# Editing a nanobody against a DUF596 domain-containing protein

The target was a DUF596 domain-containing protein from Archangiaceae: MNIDKALEDARTSWVKAGADSDIGLWWIADDVRQLKPDASEEEIRRETLRALQPLLSQGLLRAVNLLPGGAYHPWEGSVDEQLARIDSEWARLGRAPDLGDIVWFIGPESQERGRPSSR

The starting nanobody, numbered sequentially rather than by an antibody scheme, was: EVQLVESGGGVVQPGGSLRLSCAASGFTSRHYMAYWYRQAAGIERELIASIINPRIIDYVDSVKGRFTISRDNSENTMYLQMNSLRAEDTGLYYCATRLYLGKRQLQVWGQGTLVTVSS

Co-folded model of the target and the binder:
Amino acid sequence: MNIDKALEDARTSWVKAGADSDIGLWWIADDVRQLKPDASEEEIRRETLRALQPLLSQGLLRAVNLLPGGAYHPWEGSVDEQLARIDSEWARLGRAPDLGDIVWFIGPESQERGRPSSR
Amino acid sequence: EVQLVESGGGVVQPGGSLRLSCAASGFTSRHYMAYWYRQAAGIERELIASIINPRIIDYVDSVKGRFTISRDNSENTMYLQMNSLRAEDTGLYYCATRLYLGKRQLQVWGQGTLVTVSS
Repeated sequence: MNIDKALEDARTSWVKAGADSDIGLWWIADDVRQLKPDASEEEIRRETLRALQPLLSQGLLRAVNLLPGGAYHPWEGSVDEQLARIDSEWARLGRAPDLGDIVWFIGPESQERGRPSSR
Repeated sequence: EVQLVESGGGVVQPGGSLRLSCAASGFTSRHYMAYWYRQAAGIERELIASIINPRIIDYVDSVKGRFTISRDNSENTMYLQMNSLRAEDTGLYYCATRLYLGKRQLQVWGQGTLVTVSS
């Protein structure tokens, strides 16, 4: 397997998920873990943040919280501050992030509320 | 195919209790966000409760303190415990999920279960 191509394919899929709706940190971390099955949680965290940096810096993904009622609330601060926050909160978990842990990401034009649409 | 089936609706007196169930089939993952909606006659469907994970649970004000949403991952089932029921709680109750299967995001609705609160 070509790791560089697999990582590029993964980043493309994350950007697409954010453009279509949203993507959580847990998903990105899990993709990195699948590419590096023998890595420690600390190594997975480091590699995940490294993969996220260009996506946030280029505005392809935006870090958000999911609010009560399903709306997205963008994180404040610089990309470096946001990555430091993710790093700190992840280290404090003492485990892999799960669905809803820490942060979600959306694309620059996403308006989705993070809940099923009404019928 | 992913399916949601609600049950537990019925007729109850004001002040009574009901427990609604939402059984999910077609997936075995805890990577889903779960929701309860209700729809009274002539009114738009209303989101009343959501659970993203055990730490992120939200309710609308009209049910806060009376209703409790929960999940049982071993049974792949979501619940809505409804206490201190009132006439205005009468309506059709739907469960819904937003779930992640591999790299796909799916939105799934149940067909609804009727709750009637009558004096």

All structures and binding outcomes here were predicted computationally, and none was measured in the laboratory.

## Mutant 1: N53→Y

The binder's N53, in CDR2, hydrogen-bonded to the backbone of target L99. With tyrosine there, the mutant ranked worse than the starting design, which remained the baseline. It could not be placed reliably on the target. The bulky ring probably could not reproduce the short amide's bond.

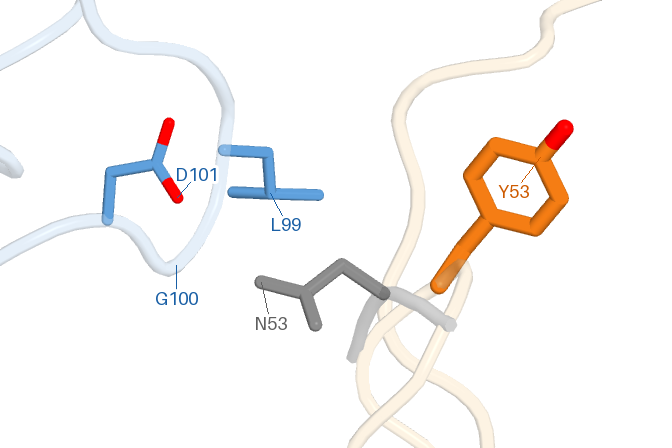
N53→Y is shown with the old side chain in gray, the new one in orange and target L99, G100 and D101 in blue. Here and below, any dashes link polar atoms that lie close in one sampled model; the text follows the consensus of the predictions, so the two can differ.

## Mutant 2: N53→Y and D58→E

This mutant paired N53→Y, at the hydrogen bond to target L99, with a longer acid in place of CDR2's D58, which lay against target P68. It underperformed the baseline in silico and was set aside. Its binding geometry was uncertain. Because the tyrosine had already hurt alone, the glutamate's effect could not be judged.

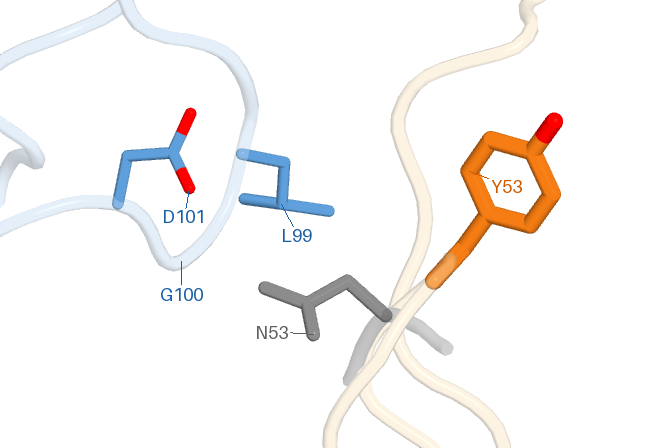
N53→Y, one of the paired edits, appears beside target L99, G100 and D101.

## Mutant 3: R30→D

R30 in CDR1 had no consistent contact with the target, and aspartate reversed its charge. The ranking was about the same, so the baseline stood. D30 found no lasting partner either, suggesting that charge here mattered little in this design.

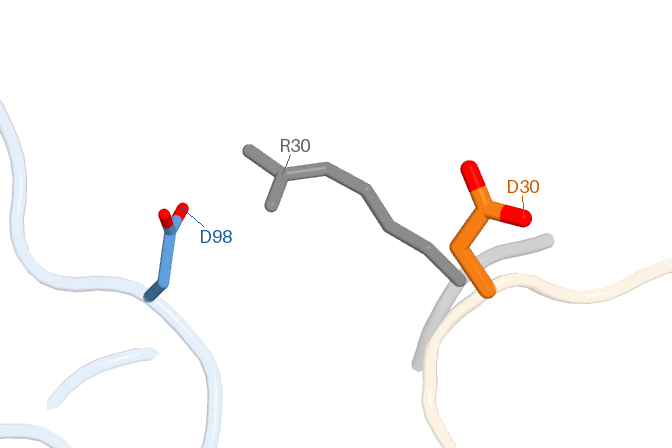
R30→D is drawn with target D98.

## Mutant 4: M33→N

Asparagine replaced CDR1's M33, which nestled against target L66, L99 and W104. The edit was predicted to diminish binding greatly and was dropped. No dependable pose emerged, but a short, polar amide was probably a poor partner for those hydrophobic side chains, since burying an amide without hydrogen bonds is costly.

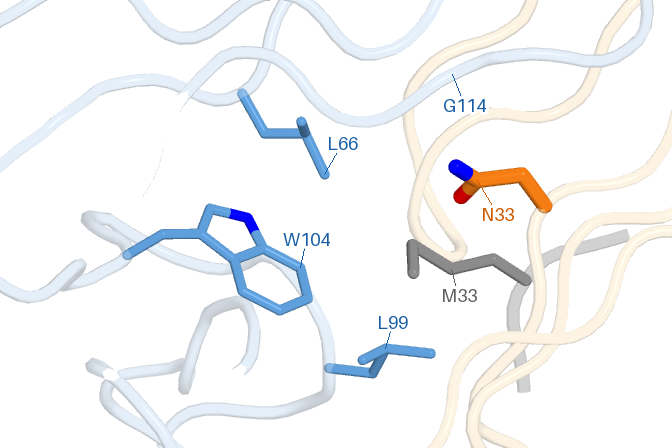
M33→N appears with target L66, L99, W104 and G114.

## Mutant 5: D58→F

The binder's D58, resting on target P68, became phenylalanine. This mutant ranked better and became the baseline. F58 still lay against P68, while binder I56 lost its contact with target G100. Aromatic rings stack well on proline, so phenylalanine likely suited this surface better than a carboxylate, which prefers water.

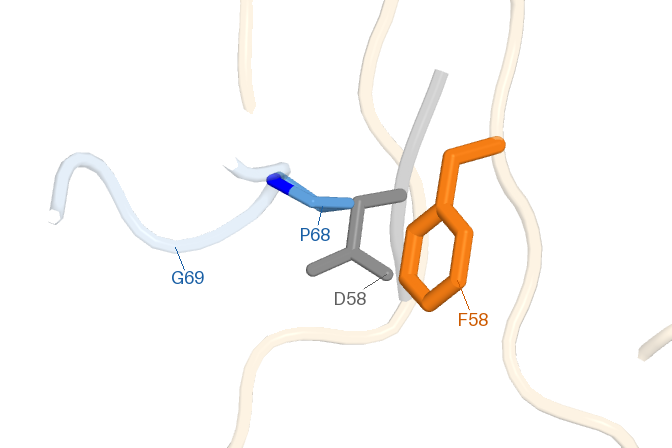
D58→F is shown beside target P68 and G69.

## Mutant 6: S50→M

S50 in CDR2, which only grazed target P68, was changed to the longer, nonpolar methionine. Predicted binding was essentially unchanged, and serine stayed. M50 reached target G70, and binder I56 regained target G100, but these contacts with glycines apparently brought little net benefit.

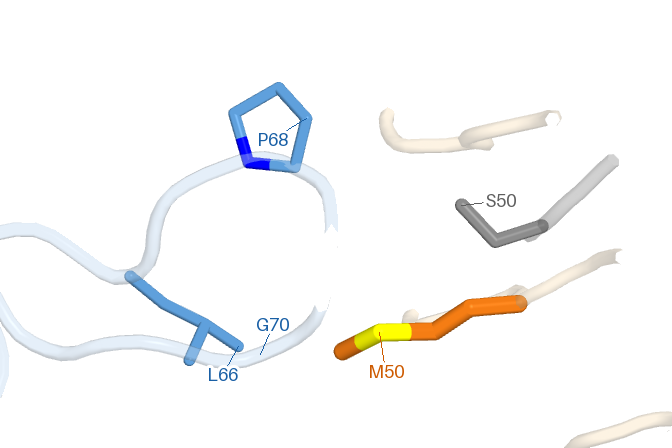
S50→M is drawn with target L66, P68 and G70.

## Mutant 7: N53→L

Leucine replaced the binder's N53, the hydrogen-bond partner of the target's L99 backbone. The mutant was expected to be a far weaker binder than the baseline and was discarded. Its placement was unresolved. Leucine is close to asparagine in size but its side chain cannot hydrogen-bond, which pointed to the amide as the important feature.

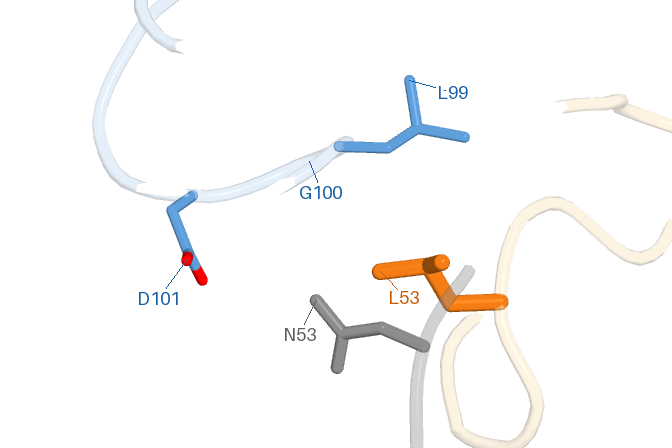
N53→L appears near target L99, G100 and D101.

## Mutant 8: N53→Y

Tyrosine was tried at binder position 53 in the baseline carrying F58, where asparagine still bonded to the backbone of target L99. The mutant ranked far worse, and N53 was retained. Again there was no trustworthy pose. The ring at 58 apparently could not compensate for losing the amide.

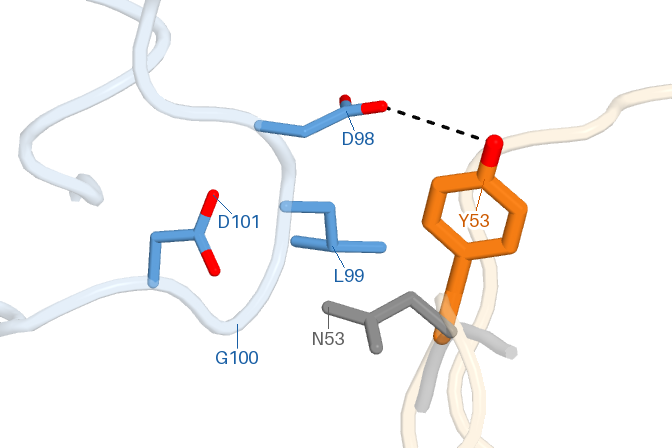
N53→Y is shown with target D98, L99, G100 and D101.

## Mutant 9: F58→S

The binder's F58, lying against target P68, was cut down to serine. This mutant underperformed in silico, so phenylalanine stayed. S58 still touched P68, but a small hydroxyl side chain presumably covered much less of the proline than a ring had.

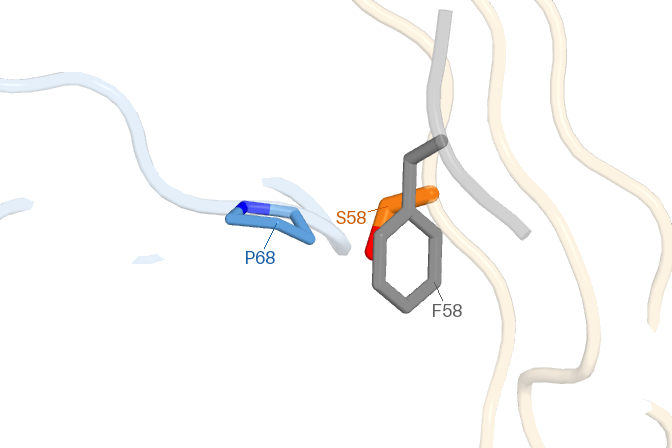
F58→S is drawn beside target P68.

## Mutant 10: I52→V

I52 in CDR2 brushed target L99 and G100, and valine trimmed it by one carbon. The mutant ranked about level with the baseline and was not adopted. V52 settled against L99, and binder I56 recovered target G100. Either branched hydrophobic residue seemed to fit.

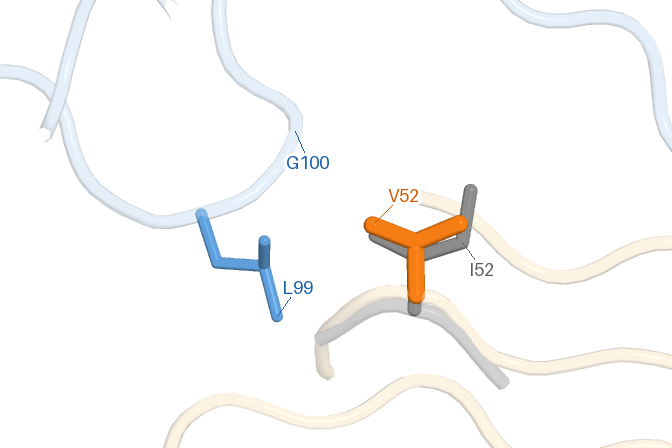
I52→V appears with target L99 and G100.

## Mutant 11: Y35→T

Threonine replaced CDR1's Y35, which had no persistent target contact. The edit was predicted to diminish binding and was not kept. T35 just reached target G69, and the nanobody shifted. Binder R30 and Y32 now met target L99, and Y32 also met L66, while binder H31 and M33 lost target W26 and W104, respectively. The tyrosine may have supported the binding orientation indirectly.

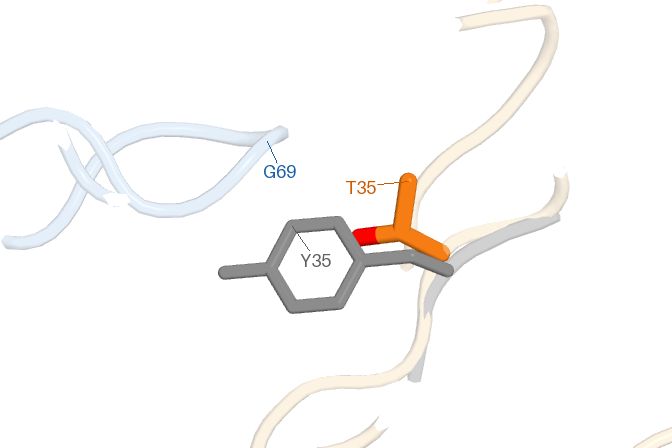
Y35→T is shown near target G69, with the old binder overlaid on the new pose.

## Mutant 12: Q107→D

Q107 in CDR3, which lacked a regular partner on the target, became aspartate. The mutant outperformed the baseline in silico and replaced it. D107 rested against target P116. Elsewhere, binder Y37 gained a hydrogen bond to target R115, binder R45 met target S118, and binder R98 bonded to the backbone of target R113. A short, negative side chain plausibly helped this arginine-rich loop settle against the nanobody.

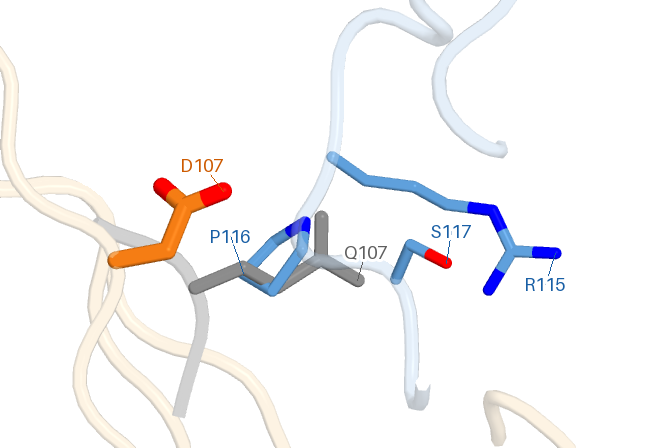
Q107→D is drawn with target R115, P116 and S117.

## Mutant 13: Q105→V

Valine replaced CDR3's Q105, which touched target S21 and hydrogen-bonded to it. The edit was predicted to boost binding and was carried forward. V105 gave up the bond but lay against both S21 and target W27. A compact nonpolar group beside tryptophan may have been worth more than a hydrogen bond from a flexible side chain.

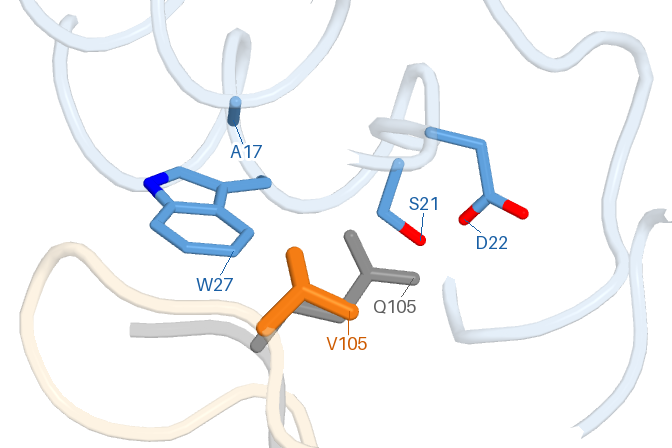
Q105→V appears among target A17, S21, D22 and W27.

## Mutant 14: D107→F

The binder's D107, in contact with target P116, was exchanged for phenylalanine. The mutant ranked far worse, leaving the baseline intact. F107 touched target R115 and P116, binder Y100 gained a hydrogen bond to target W104, and binder K103 met target W27. However, binder L47 and R98 lost their hold on R115, including R98's bond to its backbone. The large, uncharged ring probably disturbed the seating of that arginine.

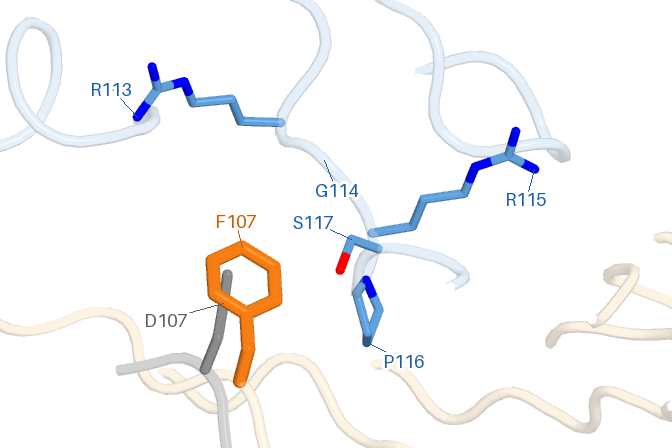
D107→F is shown along the target loop from R113 to S117.

## Mutant 15: F58→Y

Tyrosine added a hydroxyl to the binder's F58, which by now covered target P68 and G69. Expected binding was comparable, and the baseline kept phenylalanine. Y58 made the same contacts, consistent with the ring doing the work.

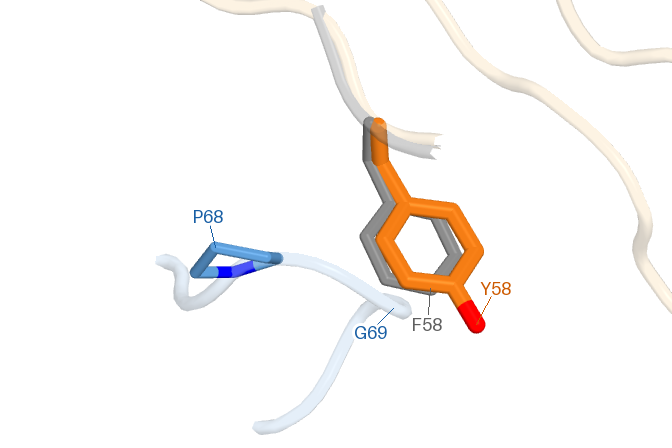
F58→Y is drawn beside target P68 and G69.

## Mutant 16: I56→L

I56 in CDR2, which leaned on target G100, became its isomer leucine. The two designs performed similarly in silico, so the baseline held. L56 also touched G100, suggesting that the exact branching mattered little.

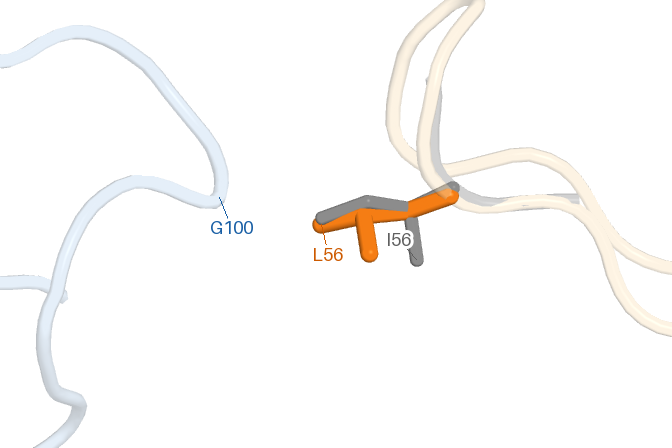
I56→L appears next to target G100.

## Mutant 17: M33→I and I56→Q

Isoleucine replaced binder M33, then touching target L66 and L99, and glutamine replaced binder I56, beside target G100. The mutant was expected to be a stronger binder and became the baseline. I33 sat against target W104, while Q56 kept the G100 contact. Isoleucine may have offered a more rigid hydrophobic fit, and glutamine may have suited the polar backbone around glycine, but neither edit was tested alone, so the gain belonged to the pair.

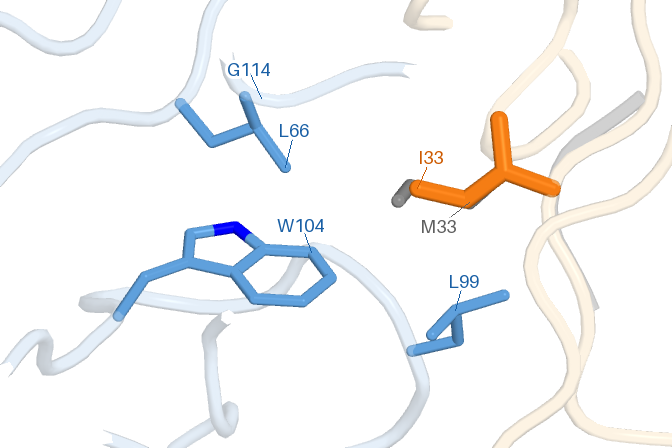
M33→I is shown with target L66, L99, W104 and G114.

## The resulting design

Mutant 17 was the best design overall. Carrying M33→I, I56→Q, D58→F, Q105→V and Q107→D, it ranked far better than the start and had a confidently predicted interface.

Its sequence was: EVQLVESGGGVVQPGGSLRLSCAASGFTSRHYIAYWYRQAAGIERELIASIINPRQIFYVDSVKGRFTISRDNSENTMYLQMNSLRAEDTGLYYCATRLYLGKRVLDVWGQGTLVTVSS

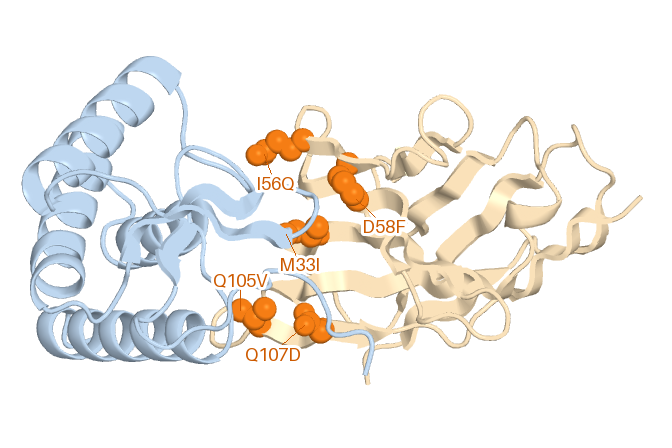
The whole complex is shown with the target in pale blue, the binder in pale orange and side chains that differ from the start as orange spheres.

## What this target wants from a binder

The predictions favored asparagine at binder position 53, bonded to the target's L99 backbone, and a hydrophobic residue at 33, facing target L66, L99 and W104. They preferred an aromatic ring at 58 over target P68, compact valine at 105 near target S21, and aspartate at 107 beside the target loop bearing R115 and P116.

Two unedited CDR3 residues also appeared central in the modelled complex. R98 formed a salt bridge with target D22 and held R115, while Y100 hydrogen-bonded to D22 and lay against target W26, W27, L99 and W104. Binder Y35, which ended up against target R115 and P116, was also favored over threonine.

The predictions disfavored leucine or tyrosine at binder position 53, a short polar residue at 33 or 58, and a bulky ring at 107. Single edits at 30, 50, 52 and 56 made little difference. Added contacts did not guarantee stronger predicted binding, particularly when established ones were lost in exchange.